Mutating an antibody against tRNA-(ms(2)io(6)a)-hydroxylase

The target is tRNA-(ms(2)io(6)a)-hydroxylase, with this sequence: MIKQQYADFATIENFLLCETPKQWIHKALANVELMLIDHAHCEMKAASSAMTYIYKHPDKYDLVTRMSKIAREELVHFEQVMRILKKRDIEYRAITASRYASQLIKAARTDKEGRFIDALIIGAYIEARSCERFAKIAPFLDEELQKFYNGLLESEKRHFTIYLHFAEKYSSVDIGKHIARIGEVEKELILSTDSEFRFHSGI

The starting antibody Fv has a heavy chain (HC) and a light chain (LC), each numbered sequentially: VH: QVQLQQSGPGLVKPSGTLSLTCAVSGASFFYLFVYSWVRQSPGRGLEWIGGIKSKGTTFYSPSLKSRVTMSVDQPKNQFSLHLTSVTAADTAVYYCARFSTSEAYWGQGTLVTVSS VL: DIQLTQSPSSLSVSVGDRVTITCRASQAIGLFLAWYQQKPGKAPKLLLYAASKLQSGVPSRFSGSGSGTDFTLTISSLQPEDFATYYCQHNDDNHFFGGGTKVEIK

The two are predicted to dock like this:
């Protein structure tokens, strides 16, 4: 159960500190194949990240059980993107990751508990931004991709809620200031100029 | 189903303030939408007055910006227009609307006459 | 700010005619362009969004094209119910309308 003081962060609208700029939408529409490739990588990385909680926190039964579910859902999404790539003759290939996740991780606290809680907060930001970007780009995409991206919104919202819930539950201190601090970094990564297009890139 | 219901007086005196409210049913306020006011003088085109997002960010037409204030009341699921210092030129049908990239919902329209 | 110029301001046409309406933005707006139909006494109705995407329930005789600054609405074979005024709209945070194009019976 989320405490009342965190209710304002319970929705993606209240959680994110900025909206995705239209410049990102323009770049995404010019780079749909690359967006799909990176999206597949992001789903696989999300599954891997969820699995990490299982390995590192076996004593937290509720966390590991929910992260197992999240990991399976992320792998299903990965497979769905892979089927779209194959249908469109797009070769799935290795690409460099965006700066987004690595720069967010650098903002995490360095002590054991702080690093754990901030990782959960970062997970919440990744899920929230993904949901917001799927919703913003979907109207401009072809019918198949529009339907697919609109179909992902509910799972992204649920994953966001789960990450935030565990960050609140397992923190020994109020997380509000850490949500705000990480949010300012996330905002800067979204609004600032970026050297390459990726699903979570800047402008 | 989303519905927009307008309320407010249809007659305003010159130099007064035009005030209209739009109640949204069938959906909560949401970050993807801009909650807008559009007016249309008799026999003329549509003029976007401005809009407001769910968190209160406003966008106003440059020609009306000095006279326009908009607000949102999320608990009541309403948004409002205030247009000050009105003249006969402000006589029009006023519509509220909820705009997104792929959707538009309109209120029923309210004729507001500016007359002494 | 963004200004939208529609041409022509009016058309006199017959049922079955192909109708072409243009909208020019004062600066590039990408695909953030919508088209509306309005009949007398009614609120406008969204026809197309994202420059070319048909809204649910809109007949396929309506089509849109363009990106950047120059946009076109086409009605391939005008029907009696299509006599109306048509507006383009910059559909972003700001929602500026073009001046309108009145399509009338010849």
């Amino acid at each position: 159960m989320i405490k009342q003081q965190y209710a304002d962060f319970a929705t993606i609208e209240n959680f994110l500190l900025c909206e995705t700029p239209k410049q990102w939408i323009h770049k995404a529409l010019a780079n749909v194949e690359l967006m799909l490739i990176d999206h597949a990588h992001c789903e696989m990385k999300a599954a891997s990240s969820a699995m990490t909680y299982i390995y590192k926190h076996p004593d937290k039964y509720d966390l590991v059980t929910r992260m197992s579910k999240i990991a399976r859902e992320e792998l299903v999404h990965f497979e769905q993107v892979m089927r779209i790539l194959k249908k469109r003759d797009i070769e799935y290939r290795a690409i460099t990751a965006s700066r987004y996740a690595s720069q967010l991780i650098k903002a995490a606290r360095t002590d054991k508990e702080g690093r754990f809680i901030d990782a959960l907060i970062i997970g919440a930001y990744i899920e929230a931004r993904s949901c917001e970007r799927f919703a913003k780009i979907a109207p401009f995409l072809d019918e198949e991709l529009q339907k697919f991206y609109n179909g992902l919104l509910e799972s992204e919202k649920r994953h966001f809620t789960i990450y935030l819930h565990f960050a609140e539950k397992y923190s020994s201190v109020d997380i509000g200031k850490h949500i705000a601090r990480i949010g300012e970094v996330e905002k800067e990564l979204i609004l600032s100029t970026d050297s390459e297009f990726r699903f979570h890139s800047g402008i | 189903q989303v519905q927009l219901q307008q309320s407010g007086p249809g007659l305003v005196k010159p130099s007064g303030t035009l005030s209209l409210t739009c109640a949204v049913s069938g959906a909560s306020f949401f970050y993807l939408f801009v909650y807008s006011w559009v007016r249309q003088s008799p026999g003329r085109g549509l003029e976007w007055i401005g809009g407001i997002k769910s968190k209160g960010t406003t966008f106003y037409s440059p020609s009306l910006k000095s006279r326009v204030t908009m607000s949102v009341d999320q608990p009541k699921n309403q948004f409002s227009l205030h247009l000050t210092s009105v003249t006969a030129a402000d006589t029009a049908v006023y519509y509220c609307a909820r705009f997104s990239t792929s959707e538009a919902y309109w209120g029923q329209g309210t004729l507001v006459t500016v007359s002494s | 700010d963004i200004q939208l110029t529609q041409s022509p301001s009016s058309l006199s046409v017959s049922v079955g005619d192909r109708v072409t309406i243009t909208c020019r933005a004062s600066q590039a707006i990408g695909l953030f362009l919508a088209w509306y139909q309005q009949k007398p006494g009614k609120a406008p109705k969204l026809l197309l969004y994202a420059a070319s995407k048909l809204q649910s329930g809109v007949p396929s005789r309506f089509s849109g094209s363009g990106s950047g600054t120059d946009f076109t609405l086409t009605i391939s074979s005008l029907q009696p119910e299509d006599f109306a005024t048509y507006y383009c709209q910059h559909n972003d945070d700001n929602h500026f309308f073009g001046g309108g194009t009145k399509v009338e019976i010849k």

Every structure and outcome here reflects a prediction model's view of the interface, and none comes from a laboratory.

The first mutant carries LC F32V, in CDR-L1, and from what the model says, it likely binds less well than the starting design. LC Phe32 rests against Ile25, His26 and Phe140 of the target, bridging helical residues that are far apart in sequence. The shorter, branched valine reaches only Phe140. Elsewhere, LC Lys53 gains hydrogen bonds to the target's Gln146 and to the backbone of its Pro139. With contacts both lost and gained, the cause of the decline is uncertain. The starting design remains the incumbent, the best design so far and the one on which the next mutation is made.

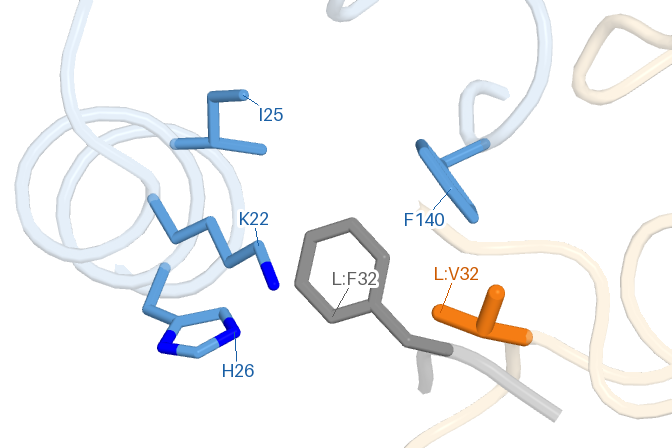
LC F32V beside target Lys22, Ile25, His26 and Phe140, with the old side chain in gray, the new one in orange and the target's residues in blue. The close-ups each come from a single predicted structure, whose polar contacts are dashed; the discussion ignores those that don't recur across predictions.

For binding to the target, HC S54Q in CDR-H2 is predicted to be highly detrimental. HC Ser54 forms a hydrogen bond with target Glu13, which lies on a helix. With glutamine here, the model can no longer place the antibody on the target with confidence. Glutamine can also donate a hydrogen bond, but its polar group sits farther from the backbone, so the site may have room only for a short donor. The incumbent keeps its serine.

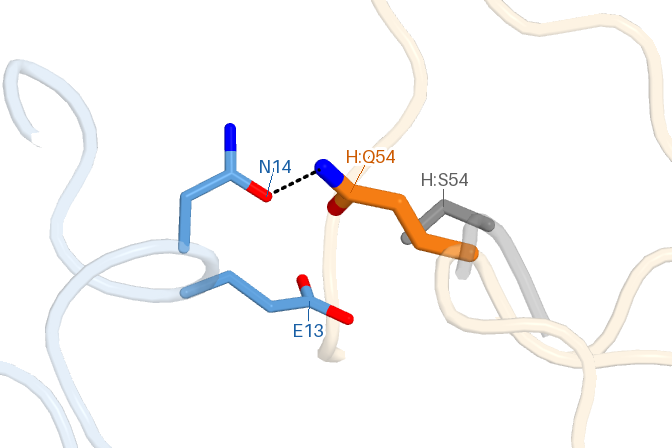
HC S54Q with target Glu13 and Asn14.

Following HC Y31F in CDR-H1, the modelled complex is more stable. HC Tyr31 lies against target Glu13 and Glu132 and makes a backbone hydrogen bond to Glu13. Phenylalanine keeps both neighbors and adds target Lys136, although the hydrogen bond is no longer seen. Charged residues have hydrocarbon stems as well as polar tips, and a ring without a hydroxyl may settle more comfortably among those stems. LC Lys53 also gains hydrogen bonds to the target's Pro139 backbone and Gln146, but these appeared with LC F32V too, so they do not ensure an improvement. This mutant becomes the incumbent, and HC Y31F is carried forward.

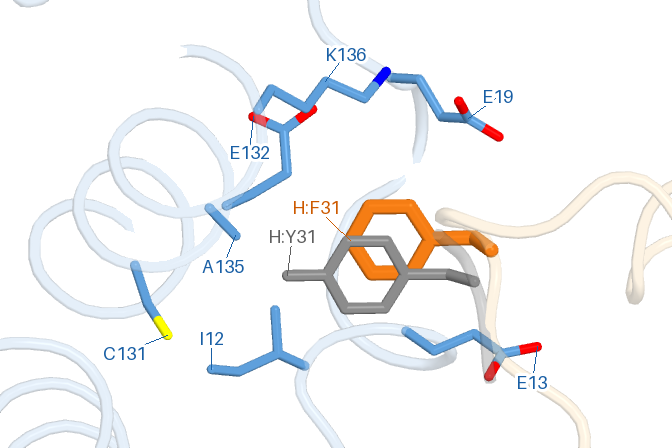
HC Y31F among target residues including Glu13, Glu19, Glu132, Ala135 and Lys136.

The model indicates that LC Y49P likely diminishes binding by a wide margin. LC Tyr49 is a framework residue just before CDR-L2, yet in the incumbent it leans on target Pro139 and hydrogen bonds to target Gln146. Proline makes no lasting contact with the target. Nearby LC Lys53 also loses its hydrogen bonds to Gln146 and to the backbones of Pro139 and Leu141. Losing the tyrosine probably accounts for much of the damage, and proline's constrained backbone may further disturb the adjoining loop. The mutation is dropped.

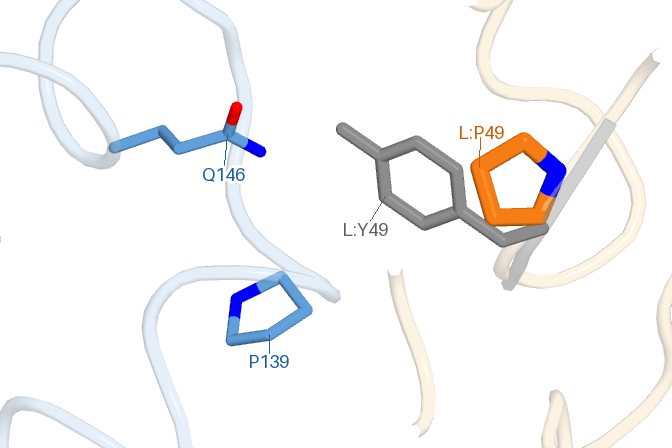
LC Y49P with target Pro139 and Gln146.

HC F31H is computed to be strongly detrimental to binding. The incumbent's HC Phe31 touches target Glu13, Glu132 and Lys136. Histidine stays against Glu13, restores the backbone hydrogen bond to it and reaches Glu19, but it loses Glu132 and Lys136. HC Lys53 gains some packing against target Glu19, while LC Lys53 loses its bond to target Gln146. Tyrosine and histidine both fare worse than phenylalanine here, which suggests that a nonpolar ring reaching the Glu132 helix matters more than the hydrogen bond. HC Phe31 stays.

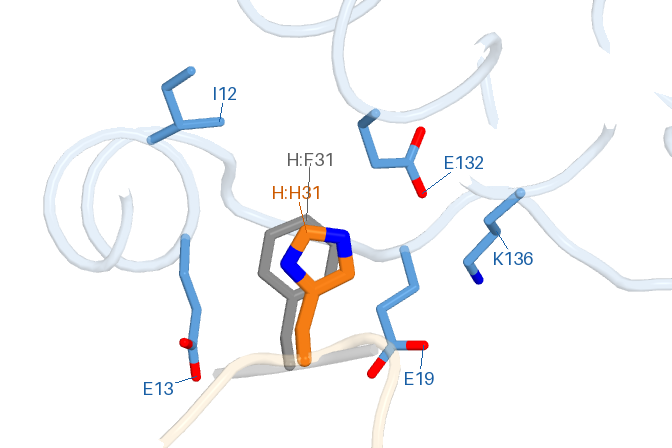
HC F31H with target Ile12, Glu13, Glu19, Glu132 and Lys136.

With HC K55L in CDR-H2, the predicted complex is less stable. HC Lys55 lies along target Glu13 and donates hydrogen bonds to the backbones of Glu13 and Leu16, the latter in a loop. Leucine has no side-chain donor and only grazes target Glu13 and Asn14. In the other chain, LC Asp92 gains some packing against target Lys22. One plausible reading is that a greasy side chain is poorly suited to this polar spot, where it finds little to bury itself against. The incumbent is unchanged.

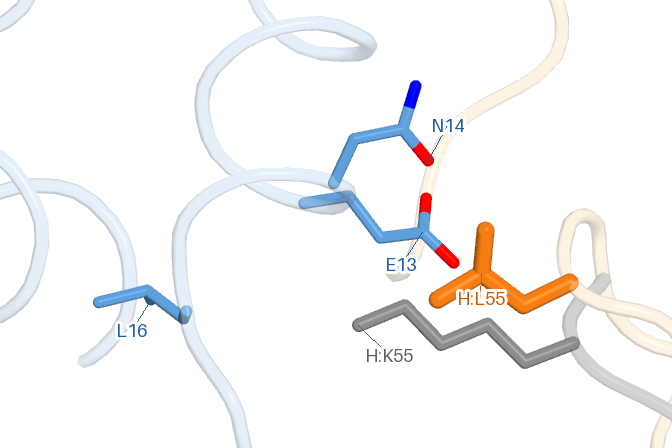
HC K55L with target Glu13, Asn14 and Leu16.

According to the model, LC D92Y in CDR-L3 likely weakens binding. LC Asp92 forms a salt bridge with target Lys22. Tyrosine still meets that lysine, through side-chain packing and a backbone hydrogen bond, but it brings no negative charge. Farther away, HC Leu32 loses contact with target Lys136, and LC Lys53 loses its bond to target Gln146. The result suggests that covering Lys22 is no substitute for pairing with its charge, so the aspartate is retained.

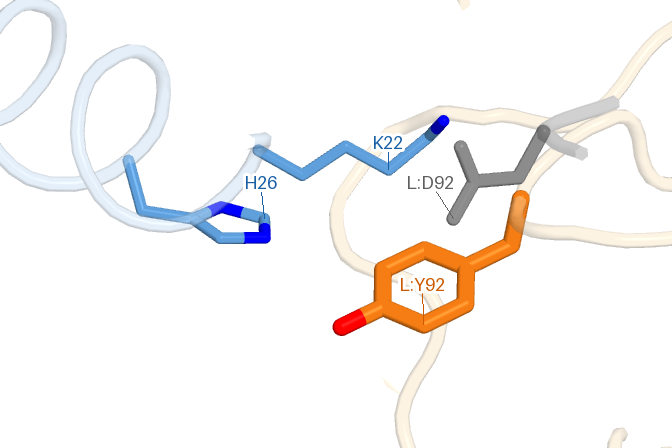
LC D92Y with target Lys22 and His26.

For binding to the target, LC Y49K is expected to be severely detrimental. The mutation removes the ring that meets target Pro139 and the hydroxyl that can bond to target Gln146, and the model finds no reliable arrangement for the complex. There are therefore no new contacts to interpret. Lysine is long and can donate hydrogen bonds, but a flexible, charged chain is probably a poor replacement for a flat aromatic face beside a proline. The incumbent stands.

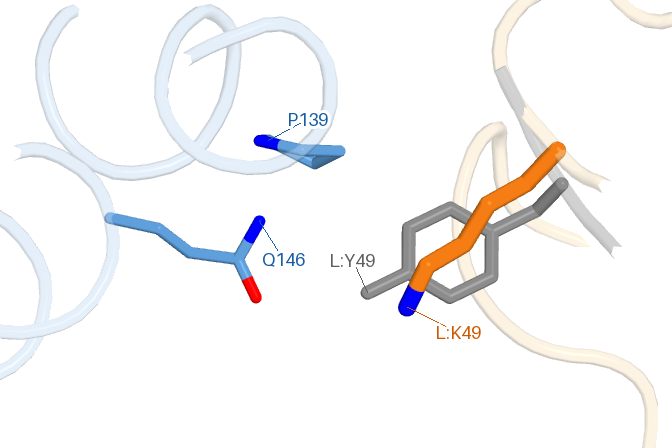
LC Y49K with target Pro139 and Gln146.

Following LC Y49Q, the computed complex is less stable. Glutamine forms a hydrogen bond to the backbone of target Pro139, in place of tyrosine's packing against that residue and its bond to Gln146. HC Thr101, in CDR-H3, also loses touch with Pro139. New contacts appear between HC Leu32 and target Tyr6 and between LC Asp92 and target Lys22. The penalty is milder than with proline or lysine, perhaps because the amide finds a partner, but a polar link does not seem to make up for leaving Pro139 less covered. LC Tyr49 is kept.

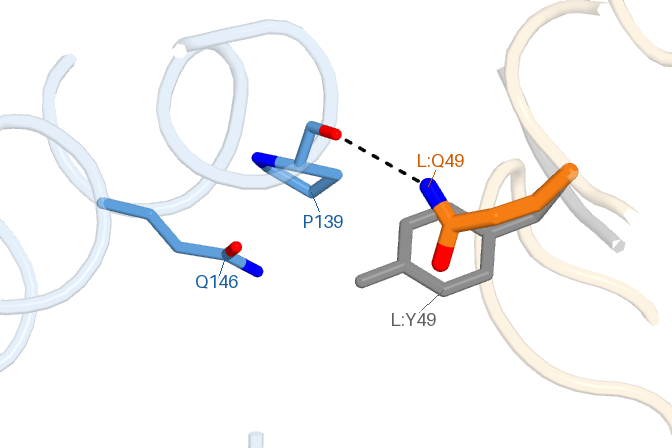
LC Y49Q with target Pro139 and Gln146.

From what the model says, LC D92R likely diminishes binding greatly. Where LC Asp92 pairs with target Lys22, arginine supplies a bulky side chain with the same charge as the lysine, and the predicted docking becomes unreliable. Repulsion is a reasonable inference, though no trustworthy structure shows it. It fits the pattern at this position, where removing the negative charge hurts and reversing it hurts more. The incumbent keeps its aspartate.

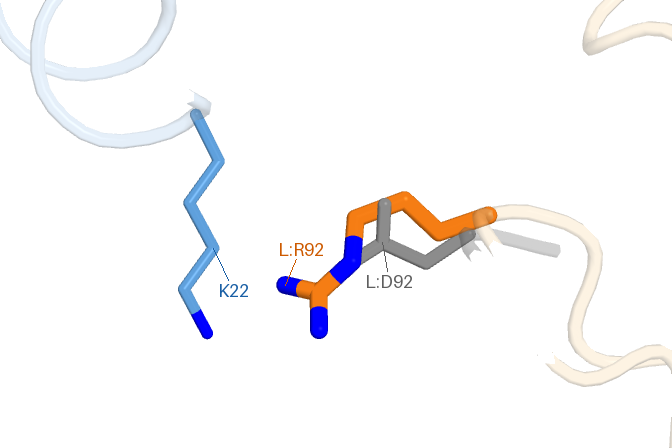
LC D92R with target Lys22.

For binding to the target, LC F32A is predicted to be roughly neutral. Alanine gives up all the contacts that LC Phe32 makes with target Ile25, His26 and Phe140, and forms no steady ones of its own. The contacts do not explain why this costs so little when valine, which still reached Phe140, fared worse. Valine's branched shape may be awkward in this loop, although that mutant was also built before HC Y31F. The lesson is that a residue can look well packed and still be dispensable. With no clear gain, the incumbent stays.

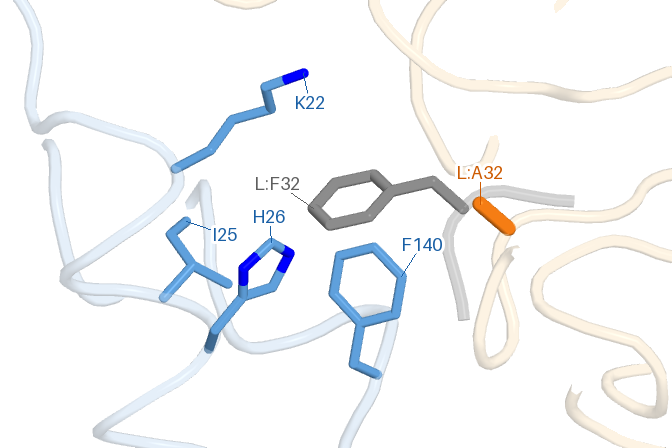
LC F32A with target Lys22, Ile25, His26 and Phe140.

After LC Y49N, the modelled complex is far less stable. Tyrosine's contacts with target Pro139 and Gln146 give way to a prediction too uncertain to read. Asparagine has the same amide as glutamine on a shorter stem, so it may be unable to reach even the backbone partner that glutamine found. Proline, lysine, glutamine and asparagine all fall short here, consistent with a need for tyrosine's combination of ring, reach and hydroxyl. The mutation is discarded.

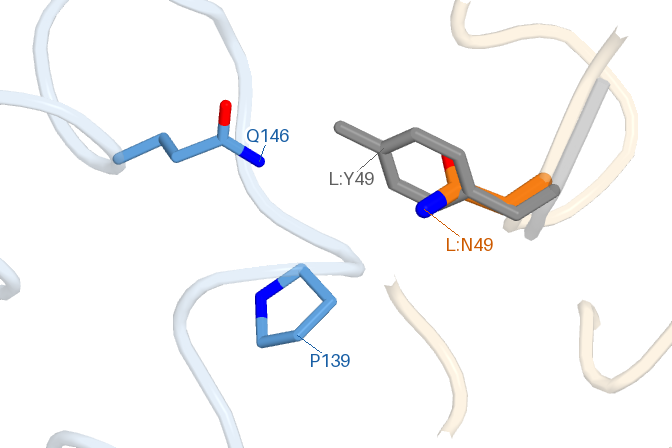
LC Y49N with target Pro139 and Gln146.

The model suggests that HC K55N likely has little effect on binding. Asparagine loses the lysine's hydrogen bonds to the backbones of target Glu13 and Leu16, along with its packing against Glu13, and has no persistent target contact. LC Asp93 also comes close to target Glu19, which carries the same charge. Since the outcome hardly moves, the lysine's bonds appear not to be essential. The earlier decline with leucine may then owe more to its hydrophobic bulk than to the missing lysine. The incumbent retains HC Lys55.

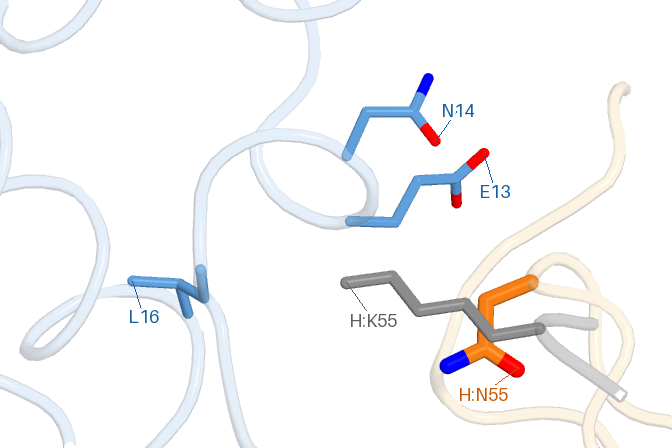
HC K55N with target Glu13, Asn14 and Leu16.

LC A50E, in CDR-L2, is computed to be very detrimental to binding. The methyl group of LC Ala50 sits against target Phe140, which LC Leu31, LC Phe32 and HC Thr101 also touch. With glutamate, the model cannot settle on a credible binding position. A larger, charged side chain would probably crowd this mostly nonpolar cluster and have to shed water without gaining a partner, although this mutant cannot separate size from charge. The alanine stays.

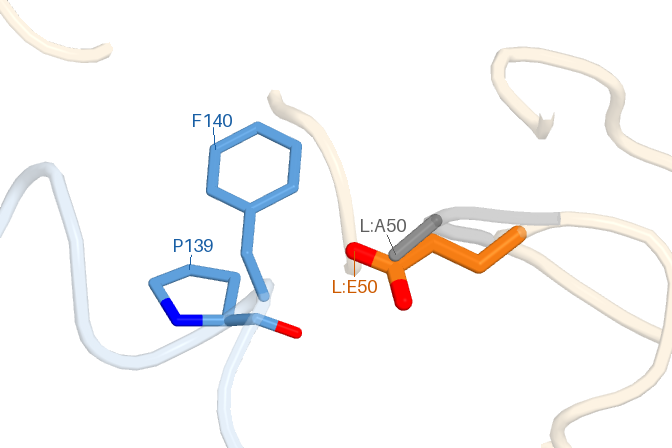
LC A50E with target Pro139 and Phe140.

Following HC K53R in CDR-H2, the predicted complex is less stable. HC Lys53 forms a salt bridge with Glu19, in a loop of the target. Arginine keeps that bridge and adds packing against the same residue, so the contacts alone do not account for the decline. Its broader guanidinium group may fit less comfortably than the compact tip of lysine. Even a swap that conserves charge can carry a cost, and the incumbent keeps its lysine.

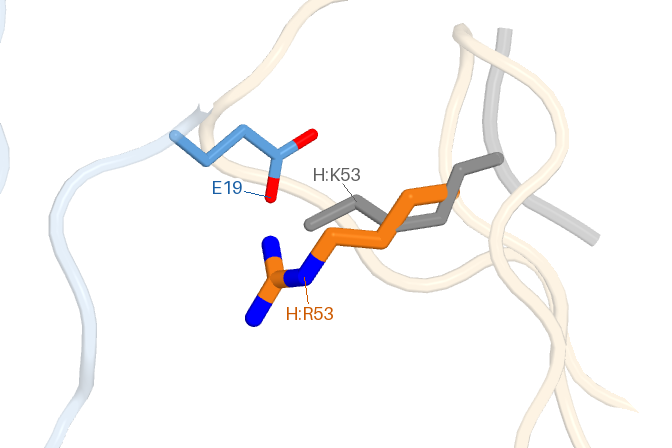
HC K53R with target Glu19.

From what the model says, HC F30D in CDR-H1 likely enhances binding. HC Phe30 only brushes target Glu13, whereas aspartate sits against target Phe9. Its neighbors HC Phe31 and HC Leu32 now reach Phe9 as well, while Leu32 loses target Lys136. The aspartate forms no salt bridge, so the gain may come from removing an underused ring and letting the loop settle against Phe9. This mutant becomes the incumbent.

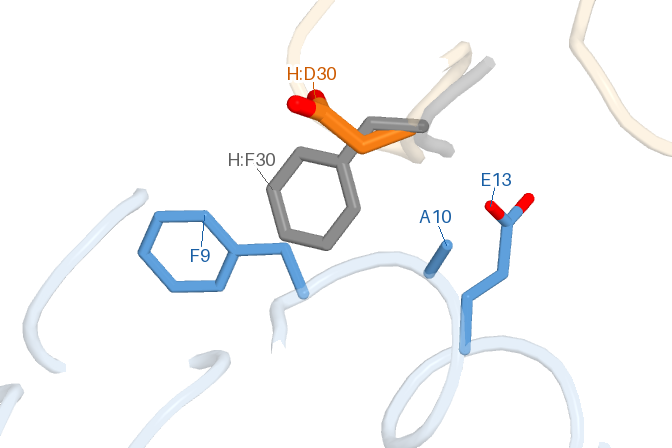
HC F30D with target Phe9, Ala10 and Glu13.

The best design overall combines HC Y31F and HC F30D. Its modelled interface is confident, and it is predicted to bind far better than the starting antibody. Its sequence is: VH: QVQLQQSGPGLVKPSGTLSLTCAVSGASFDFLFVYSWVRQSPGRGLEWIGGIKSKGTTFYSPSLKSRVTMSVDQPKNQFSLHLTSVTAADTAVYYCARFSTSEAYWGQGTLVTVSS VL: DIQLTQSPSSLSVSVGDRVTITCRASQAIGLFLAWYQQKPGKAPKLLLYAASKLQSGVPSRFSGSGSGTDFTLTISSLQPEDFATYYCQHNDDNHFFGGGTKVEIK

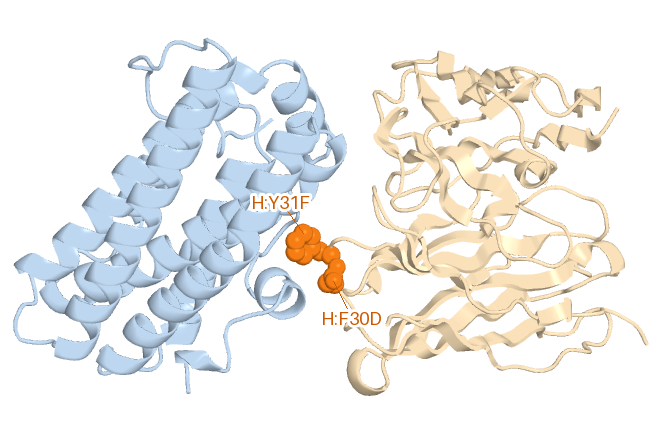
The whole final complex, with the target in pale blue, the antibody in pale orange and the side chains that differ from the start as orange spheres.

Against this target, the predictions favor a CDR-H1 that lies close to Phe9. They favor aspartate over phenylalanine at HC 30 and a nonpolar aromatic ring at HC 31, where the final phenylalanine touches target Phe9, Glu13, Glu19, Glu132 and Lys136 and regains the backbone hydrogen bond to Glu13. Around target Pro139, Phe140 and Gln146, they favor tyrosine at LC 49 and a small, nonpolar residue at LC 50. The preferred polar partners are a short hydroxyl at HC 54 for target Glu13, lysine at HC 53 for target Glu19, and a negative charge at LC 92 for target Lys22.

HC 55 and LC 32 have some latitude, tolerating asparagine and alanine respectively, though not leucine and valine. The changes that the predictions most disfavor are histidine at HC 31, glutamine at HC 54, loss of the ring at LC 49, glutamate beside target Phe140 and a positive charge facing target Lys22.